Side-chain swaps in a minibinder against a PemK/MazF family toxin

Target, a type II toxin-antitoxin system PemK/MazF family toxin: MMKDGTTANQREIVLVPFPFSDLSTQKKRPALIISNNEFNKHSEDVICCMITSNPQVQESCVKITQKDLESGKLFYDSKIKPSRLFILNKRIIDKHLGFLSKEKSLLVQEEIKKLIFVD

Starting minibinder, 80 residues: MTRDELFERFRKLFKKLQDRLLEQGIDSDEVEDLITNAAVKVQFPEEADEETIKYVEKLMELLSEEDREEFEELKRKFAQ

Predicted starting complex, target first:
Amino acid sequence: MMKDGTTANQREIVLVPFPFSDLSTQKKRPALIISNNEFNKHSEDVICCMITSNPQVQESCVKITQKDLESGKLFYDSKIKPSRLFILNKRIIDKHLGFLSKEKSLLVQEEIKKLIFVD
Amino acid sequence: MTRDELFERFRKLFKKLQDRLLEQGIDSDEVEDLITNAAVKVQFPEEADEETIKYVEKLMELLSEEDREEFEELKRKFAQ
Repeated sequence: MMKDGTTANQREIVLVPFPFSDLSTQKKRPALIISNNEFNKHSEDVICCMITSNPQVQESCVKITQKDLESGKLFYDSKIKPSRLFILNKRIIDKHLGFLSKEKSLLVQEEIKKLIFVD
Repeated sequence: MTRDELFERFRKLFKKLQDRLLEQGIDSDEVEDLITNAAVKVQFPEEADEETIKYVEKLMELLSEEDREEFEELKRKFAQ
């Protein structure tokens, strides 16, 4: 059987087990793939930002609504947490929910740059 | 009803559910887990097992009867 069915693209919103280190969990969370597609093509892993619907998050977040999706649907308003980066093995991606617009993806990139800027 | 209108009405119902859970004093991280799991089952109904279906139905008991009836109507339209 030809195995090349797992794809993961920059700006894609995916559903992943959460916490991802506990594969027995029934909990799922959306995550934004931020790693570029050259990296994604050649790695078993992708780099993601956490997405949350928690209205009480006080950290700097990039708000997303349905209008910010280039494709796909979310049933709830969400925030991207630029400070919550993690590496995810592509094979544990459960579902592919859609794509964040390029404009909002660039805002996420800018927030990450602010966090990792070398003084 | 368009797919966009269906999603918007689901979002309003899930927002009401979120507010009800927070009003009951449930921790906001737990509320996020509950809402996310319920939304996933609506979006991907072919993967629902009996335990998950009962879980979503129990959460919907927090809504008014009118809102529960709307939720069921939206589910039928979404499955088409």

The site combined an aromatic loop, carrying target F75 and Y76, with a polar stretch from T52 to Q56 and strands bearing the basic residues K27, K28, R29 and K95. In the starting model, binder helices 1 and 2 surrounded target F75, acidic side chains on helix 2 met target K27 and R29, and the following binder loop reached target K95 and L97.

All structures were computed, and the effect of each swap was inferred from the predicted interface rather than measured. Each variant was built on the incumbent, the best design up to that point, and compared with it.

1. The binder swap F14K gave a variant expected to be a weaker binder than the starting design. F14, on helix 1, had rested against target F75, whereas the lysine variant could not be placed reliably on the target. Putting a charge where an aromatic ring had met another ring probably spoiled the nonpolar fit. The swap was discarded.

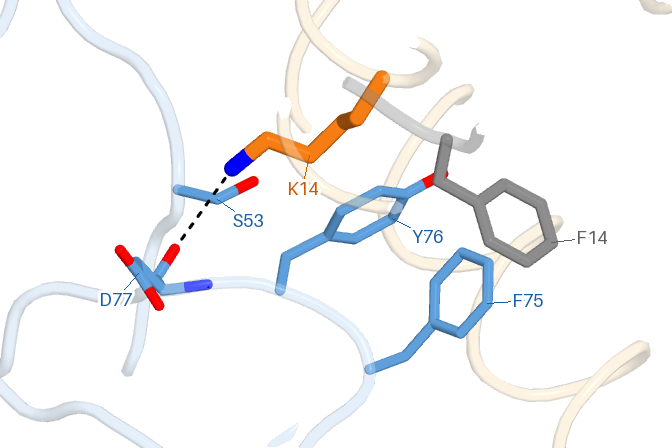
Binder swap F14K, with the old side chain in gray, the new one in orange and target S53, F75, Y76 and D77 in blue. In every panel, a dashed line is a polar contact in that particular model; the text follows the consensus of the predictions, so the two can differ.

2. With F14D and S28E together, the prediction was for weaker binding, and neither swap was kept. They removed the ring beside target F75 and a helix 2 serine that had hydrogen-bonded to target N54 and Q56. The new binding arrangement was uncertain. A charge at position 14 was a plausible cause, given variant 1, but S28E may have contributed.

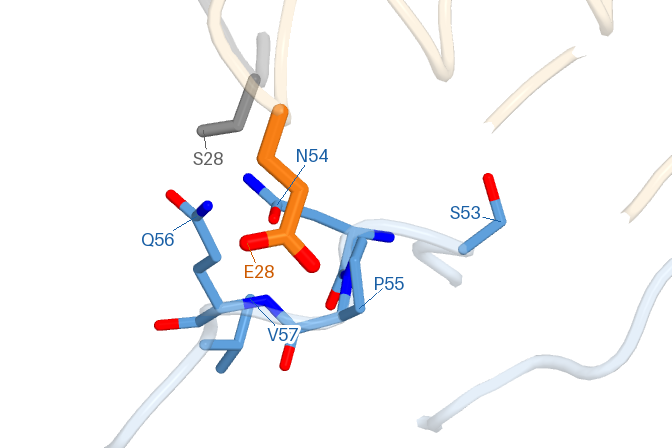
S28E near target N54, P55 and Q56, with the variant laid onto the earlier design's pose.

3. Combining E47D and F78L left the expected binding about the same, so the starting design remained the incumbent. In the binder loop, the shorter D47 preserved a salt bridge to target K95 and no longer sat near the like charge of target D94. On helix 4, L78 only grazed target F75, where phenylalanine had made firmer contact. Either both effects were small or they offset each other.

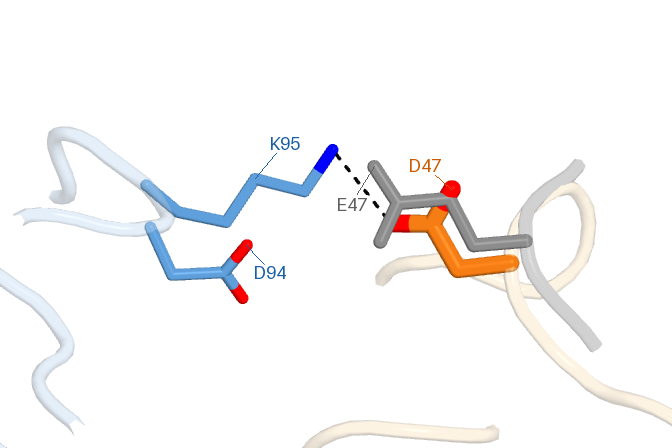
E47D beside target D94 and K95.

4. A variant carrying F7L and F44Q was expected to be a weaker binder and was set aside. Binder F7 had lain against target K73 and F75, and binder F44 against target K95 and L97. No dependable complex emerged without them. The loss of aromatic surface probably mattered, although the cost could not be divided between the two positions.

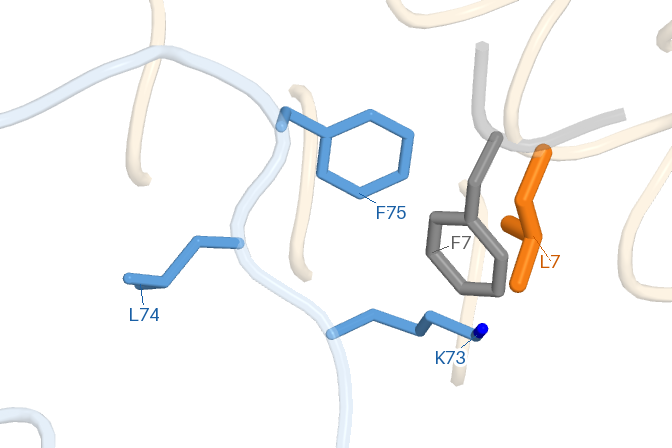
F7L with target K73, L74 and F75.

5. T36D and Q43I, both on helix 2, produced a weaker predicted binder, and both were dropped. T36 had only brushed target K28, R29 and Y76, while Q43 had touched target F75 and hydrogen-bonded to the backbone of target K73. An isoleucine side chain cannot form that bond, and aspartate is costly to bury. Either could have been responsible, but the variant's placement was too uncertain to tell.

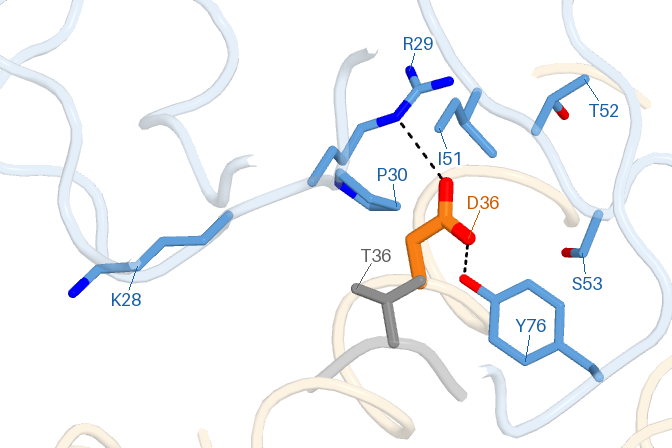
T36D among target K28, R29, P30 and Y76.

6. S28G paired with T36I was expected to make a stronger binder. I36 settled against target K28 and Y76, which threonine had scarcely reached, suggesting that this space suited a larger nonpolar group. G28 gave up the serine's hydrogen bonds but bonded to target Q56 through its backbone. Binder E32 also drew closer to target S53 and N54, while binder R11 left target Y76 and binder Q18 lost its bond to target S53. Neither swap was tested alone, and both entered the new incumbent.

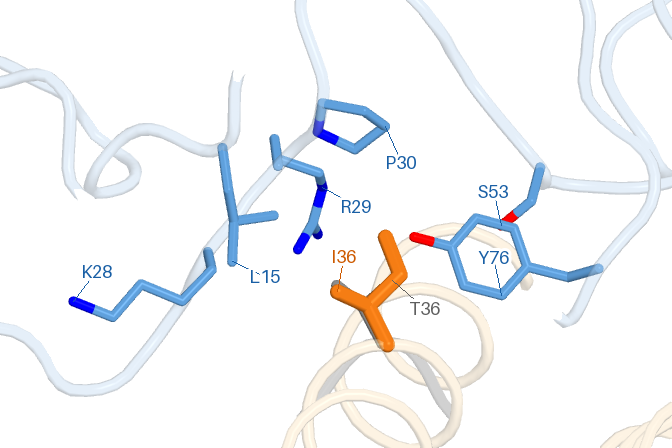
T36I among target L15, K28, R29 and Y76.

7. After E32K and V40I, the design was expected to be a much weaker binder, and the incumbent stood. Binder E32 had formed a salt bridge with target R29 and hydrogen bonds with target T52 and the S53 backbone, while binder V40 had contacted target L15. The variant found no convincing position on the target. Reversing the charge beside an arginine was the likelier cause, though V40I was not tested separately.

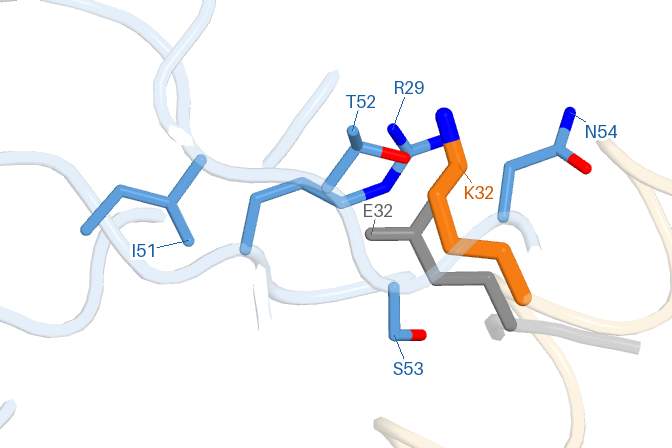
E32K with target R29, T52, S53 and N54.

8. F78Y alone made no appreciable difference to predicted binding and was not retained. The tyrosine did not maintain the phenylalanine's contact with target F75. Elsewhere, binder F7 gained contact with target Q66 and L74, and binder E32 added a hydrogen bond to target S53. Together with variant 3, this suggested that position 78 contributed little to holding target F75.

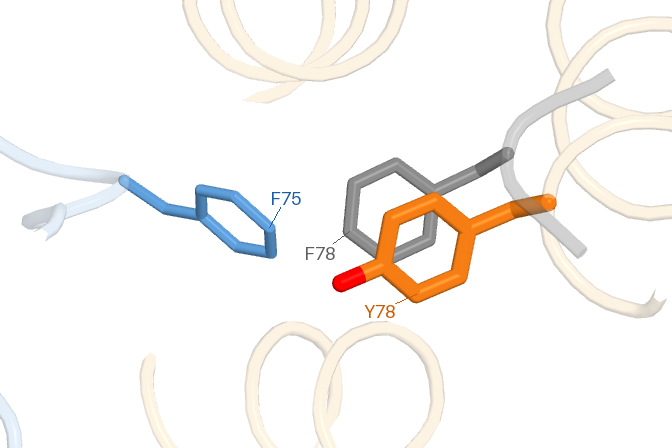
F78Y and target F75.

9. The single swap E32Y was expected to yield a weaker binder, so glutamate stayed. Tyrosine lay along target P30, I51, T52 and S53 and hydrogen-bonded to the backbone of target I51. However, the salt bridge to target R29 and the original hydrogen bonds disappeared, as did binder D33's close fit against target K27 and binder Q43's bond to target K73. The ring's contacts apparently could not replace a well-placed carboxylate.

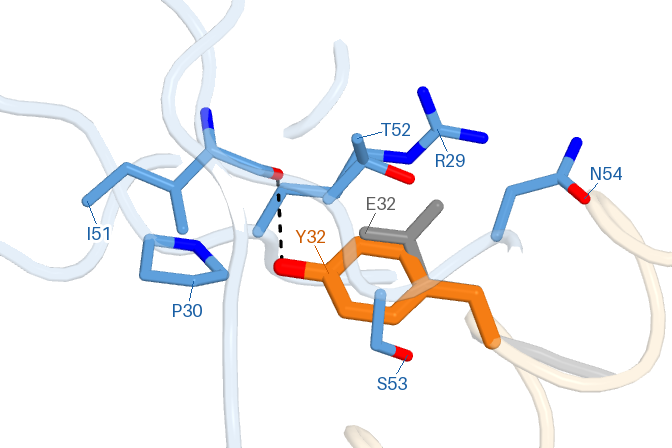
E32Y among target R29, P30, I51, T52 and S53.

10. The variant with A39V and D49T was expected to bind about as well as the incumbent, which was kept. On helix 2, V39 held the alanine's contact with target F75 but not with Y76. Binder position 49 had no consistent partner before or after. Binder Q18 regained its bond to target S53, while binder V42 and Q43 lost contacts with target F75 and K73, respectively. Modest extra bulk at position 39 seemed tolerable.

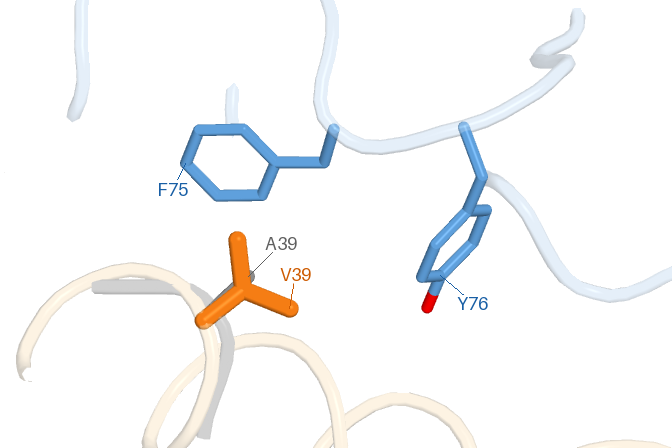
A39V beside target F75 and Y76.

11. E51V, on helix 3, gave what was expected to be a much stronger binder, and it became the incumbent. The glutamate had made no lasting target contact, and the valine only skimmed target Q26. Binder F7 gained contact with target Q66 and L74, and binder E32 added a hydrogen bond to target S53, but the same gains had brought no benefit in variant 8. The contacts therefore did not explain so large an effect. Removing a charge or steadying the binder's own fold may have helped.

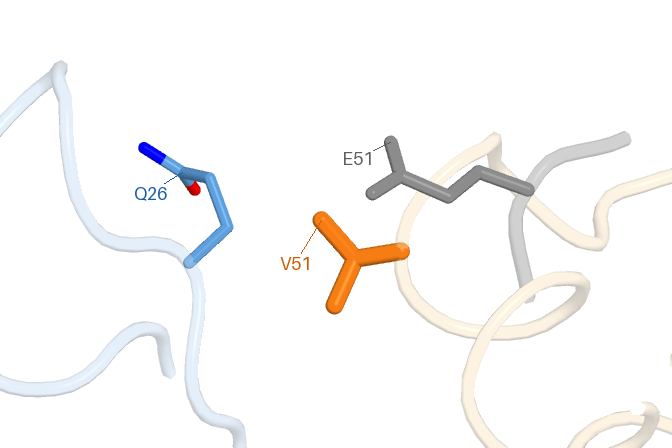
E51V near target Q26, with the old binder laid onto the new pose.

12. With F44I, a much weaker binder was predicted, and the swap was rejected. Phenylalanine had spanned target K95 and L97, whereas isoleucine reached only K95. Binder A39 also lost touch with target Y76. Because this swap was made alone, it showed the sensitivity of position 44, where the reach of a flat, nonpolar ring probably suited the leucine and the hydrocarbon stem of the lysine.

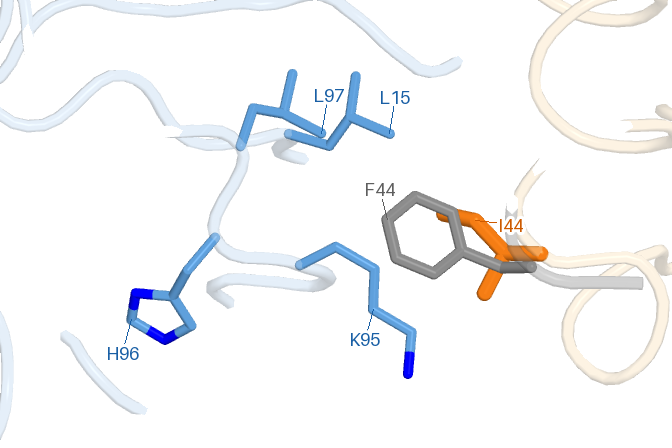
F44I with target L15, K95, H96 and L97.

13. D29E and E47D together were expected to give a stronger binder, and both were carried forward. Binder D29 had hydrogen-bonded to target N54, but glutamate, one methylene longer, formed salt bridges with target K27 and R29. Binder position 47 traded its side-chain contact and salt bridge with target K95 for a backbone hydrogen bond, and binder V51 came to rest on target K28. The new salt bridges were a plausible source of the gain, although no variant isolated D29E.

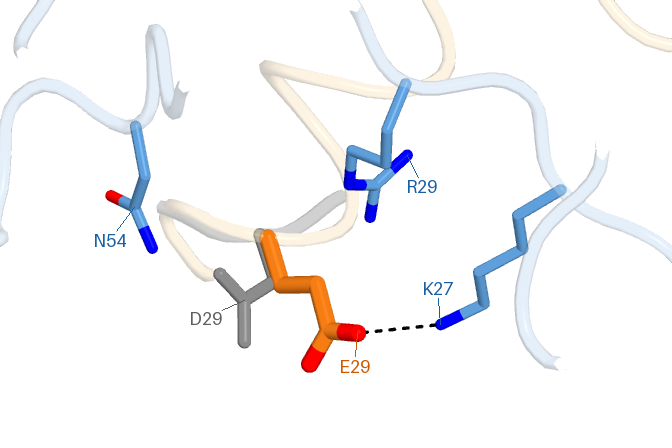
D29E with target K27, R29 and N54.

14. Introducing A48K into the binder loop left predicted binding essentially unchanged, and alanine was retained. Neither side chain engaged the target consistently. Binder D47 exchanged its backbone bond to target K95 for a salt bridge and approached target D94, while binder V51 lost contact with target K28. These alternative arrangements appeared to be roughly equivalent.

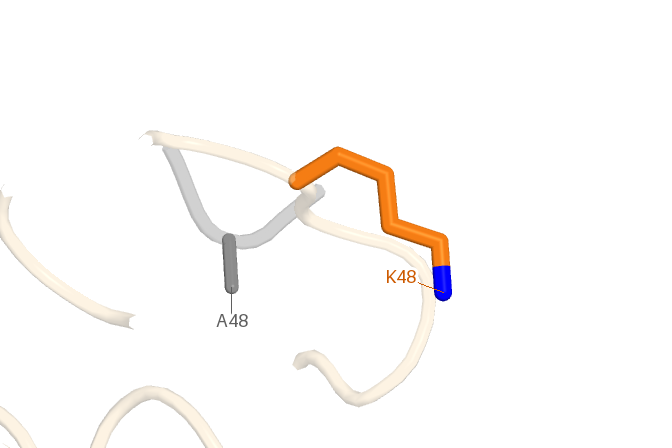
A48K, with no target residue close enough to be drawn.

15. E29A combined with A39P was expected to be a far weaker binder and went no further. A29 lost the salt bridges to target K27 and R29 and made only glancing contact with target N54. P39 still met target F75 and Y76, but proline lacks the amide hydrogen that a helix normally uses and may have strained helix 2. Binder F7 also withdrew from target Q66 and L74. Lost charge pairing, helix strain or both could account for the result.

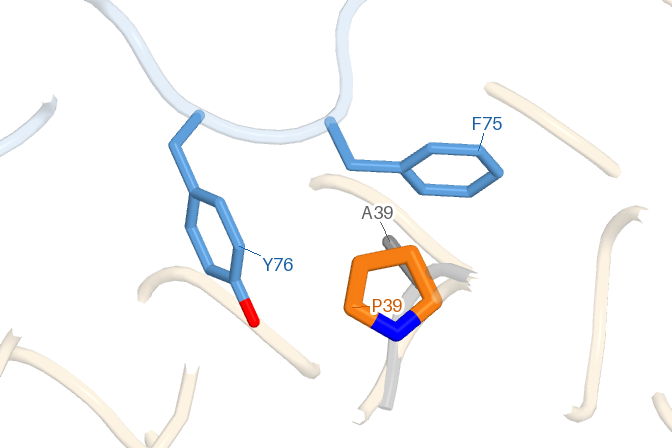
A39P beside target F75 and Y76.

16. For R11I with I35W, the expectation was a much weaker binder, so the incumbent held. Binder R11 had hydrogen-bonded to the backbone of target L74, leaned on target F75 and paired with target D77, whereas I11 touched only target Y76. W35 kept the isoleucine's contact with target Y76 and bonded to the target F75 backbone, but binder F14 shifted from F75 to target S53 and Y76. The loss of arginine's polar interactions and crowding by tryptophan were both credible explanations.

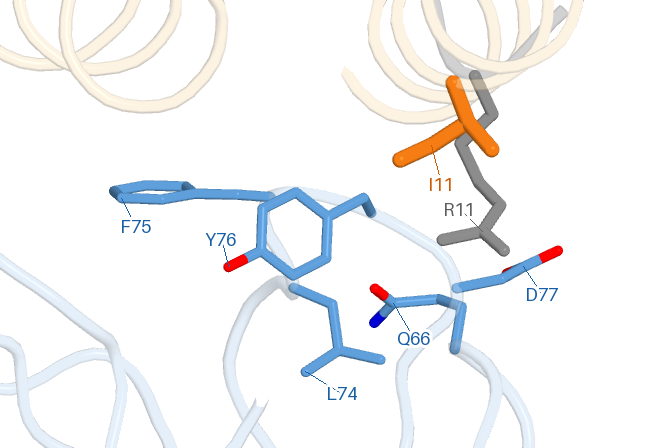
R11I among target L74, F75, Y76 and D77.

17. I36A and F44Y resulted in a far weaker predicted binder, and neither was adopted. I36 had fitted against target K28, R29 and Y76, while alanine hardly reached K28 and Y76. Y44 preserved the contacts with target K95 and L97. The space vacated at position 36 was the more visible defect, consistent with variant 6, but a penalty from the new hydroxyl at position 44 could not be excluded.

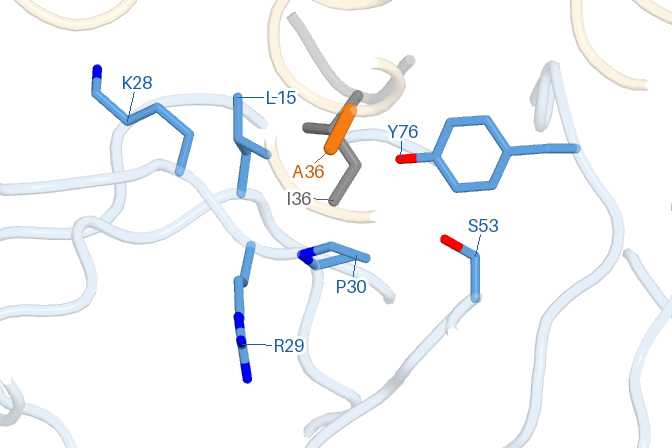
I36A among target K28, R29, P30 and Y76.

18. The variant bearing F7K and A39I was expected to bind much more weakly and was discarded. Binder F7 had contacted target Q66, K73, L74 and F75. Lysine retained only K73, a residue of like charge, and binder D4 lost its salt bridge to that residue. I39 still touched target F75 and Y76, while binder E29 lost its pairing with target K27. Losing the ring probably hurt, although extra bulk at position 39 may have added to the cost.

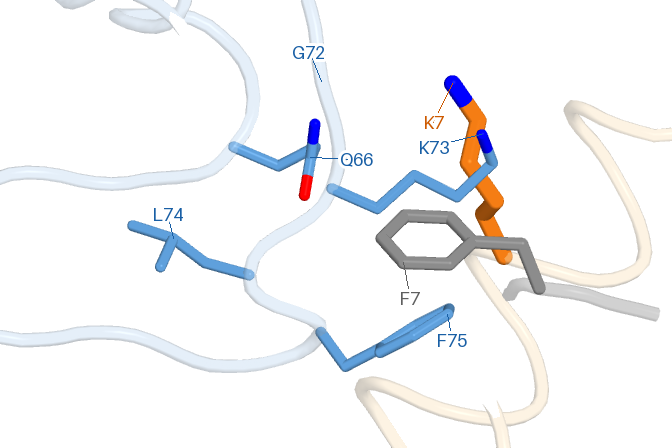
F7K with target Q66, K73, L74 and F75.

19. F7Q together with G28H was expected to make a weaker binder, leaving the incumbent in place. Q7 remained against target K73 and F75 and hydrogen-bonded to target Q66 and the L74 backbone. H28 met target N54 and Q56 but lacked glycine's backbone bond, and binder L22 lost contact with target P55 and Q56. The new polar contacts apparently did not compensate for removing the ring, enlarging position 28, or both.

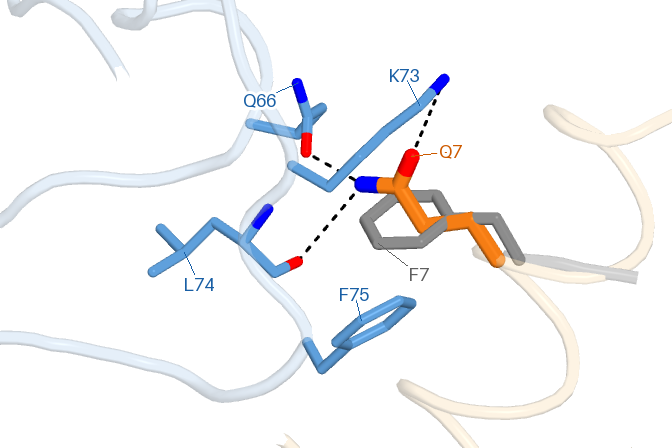
F7Q with target Q66, K73, L74 and F75.

The best design overall was variant 13, which carried S28G, D29E, T36I, E47D and E51V. Its interface was predicted with confidence, and it was expected to be a much stronger binder than the starting design.

Final minibinder: MTRDELFERFRKLFKKLQDRLLEQGIDGEEVEDLIINAAVKVQFPEDADEVTIKYVEKLMELLSEEDREEFEELKRKFAQ

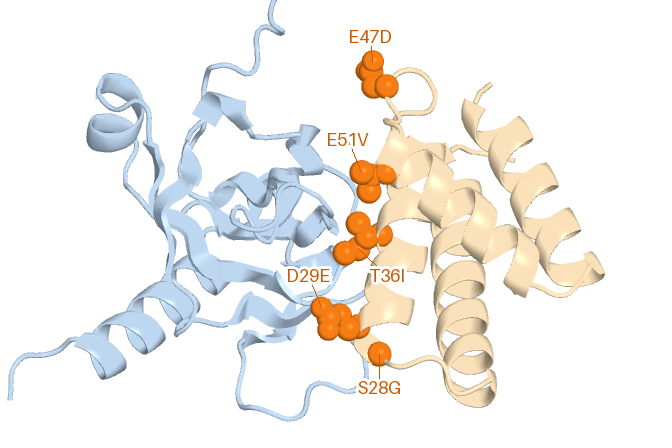
The final complex, with the target in pale blue, the binder in pale orange and the side chains that differ from the start as orange spheres.

Against this target, the predictions favored a largely nonpolar cradle around target F75 and Y76. It was built from binder F7, F10 and F14, with I35, I36 and a small residue at position 39, alanine or valine. Binder R11 tied its edge to the target's L74 backbone and D77. A separate phenylalanine, binder F44, covered target K95 and L97. Opposite target K27 and R29, the favored side chains were acidic, namely binder E29, E32 and D33, with E32 also hydrogen-bonding to target T52 and S53. Valine was strongly preferred to glutamate at binder position 51, for reasons that remained unclear, and glycine at position 28 was favored in combination with I36.

Single swaps argued most directly against putting lysine at binder position 14, giving up the carboxylate at 32 or replacing the ring at 44 with isoleucine. Paired swaps gave less certain warnings against losing F7 or R11, shrinking or charging position 36, and placing proline in helix 2. Binder positions 48 and 78 tolerated the swaps tried, so the predictions left more freedom there than in the rest of the aromatic cradle, at F44 or on the acidic face of helix 2.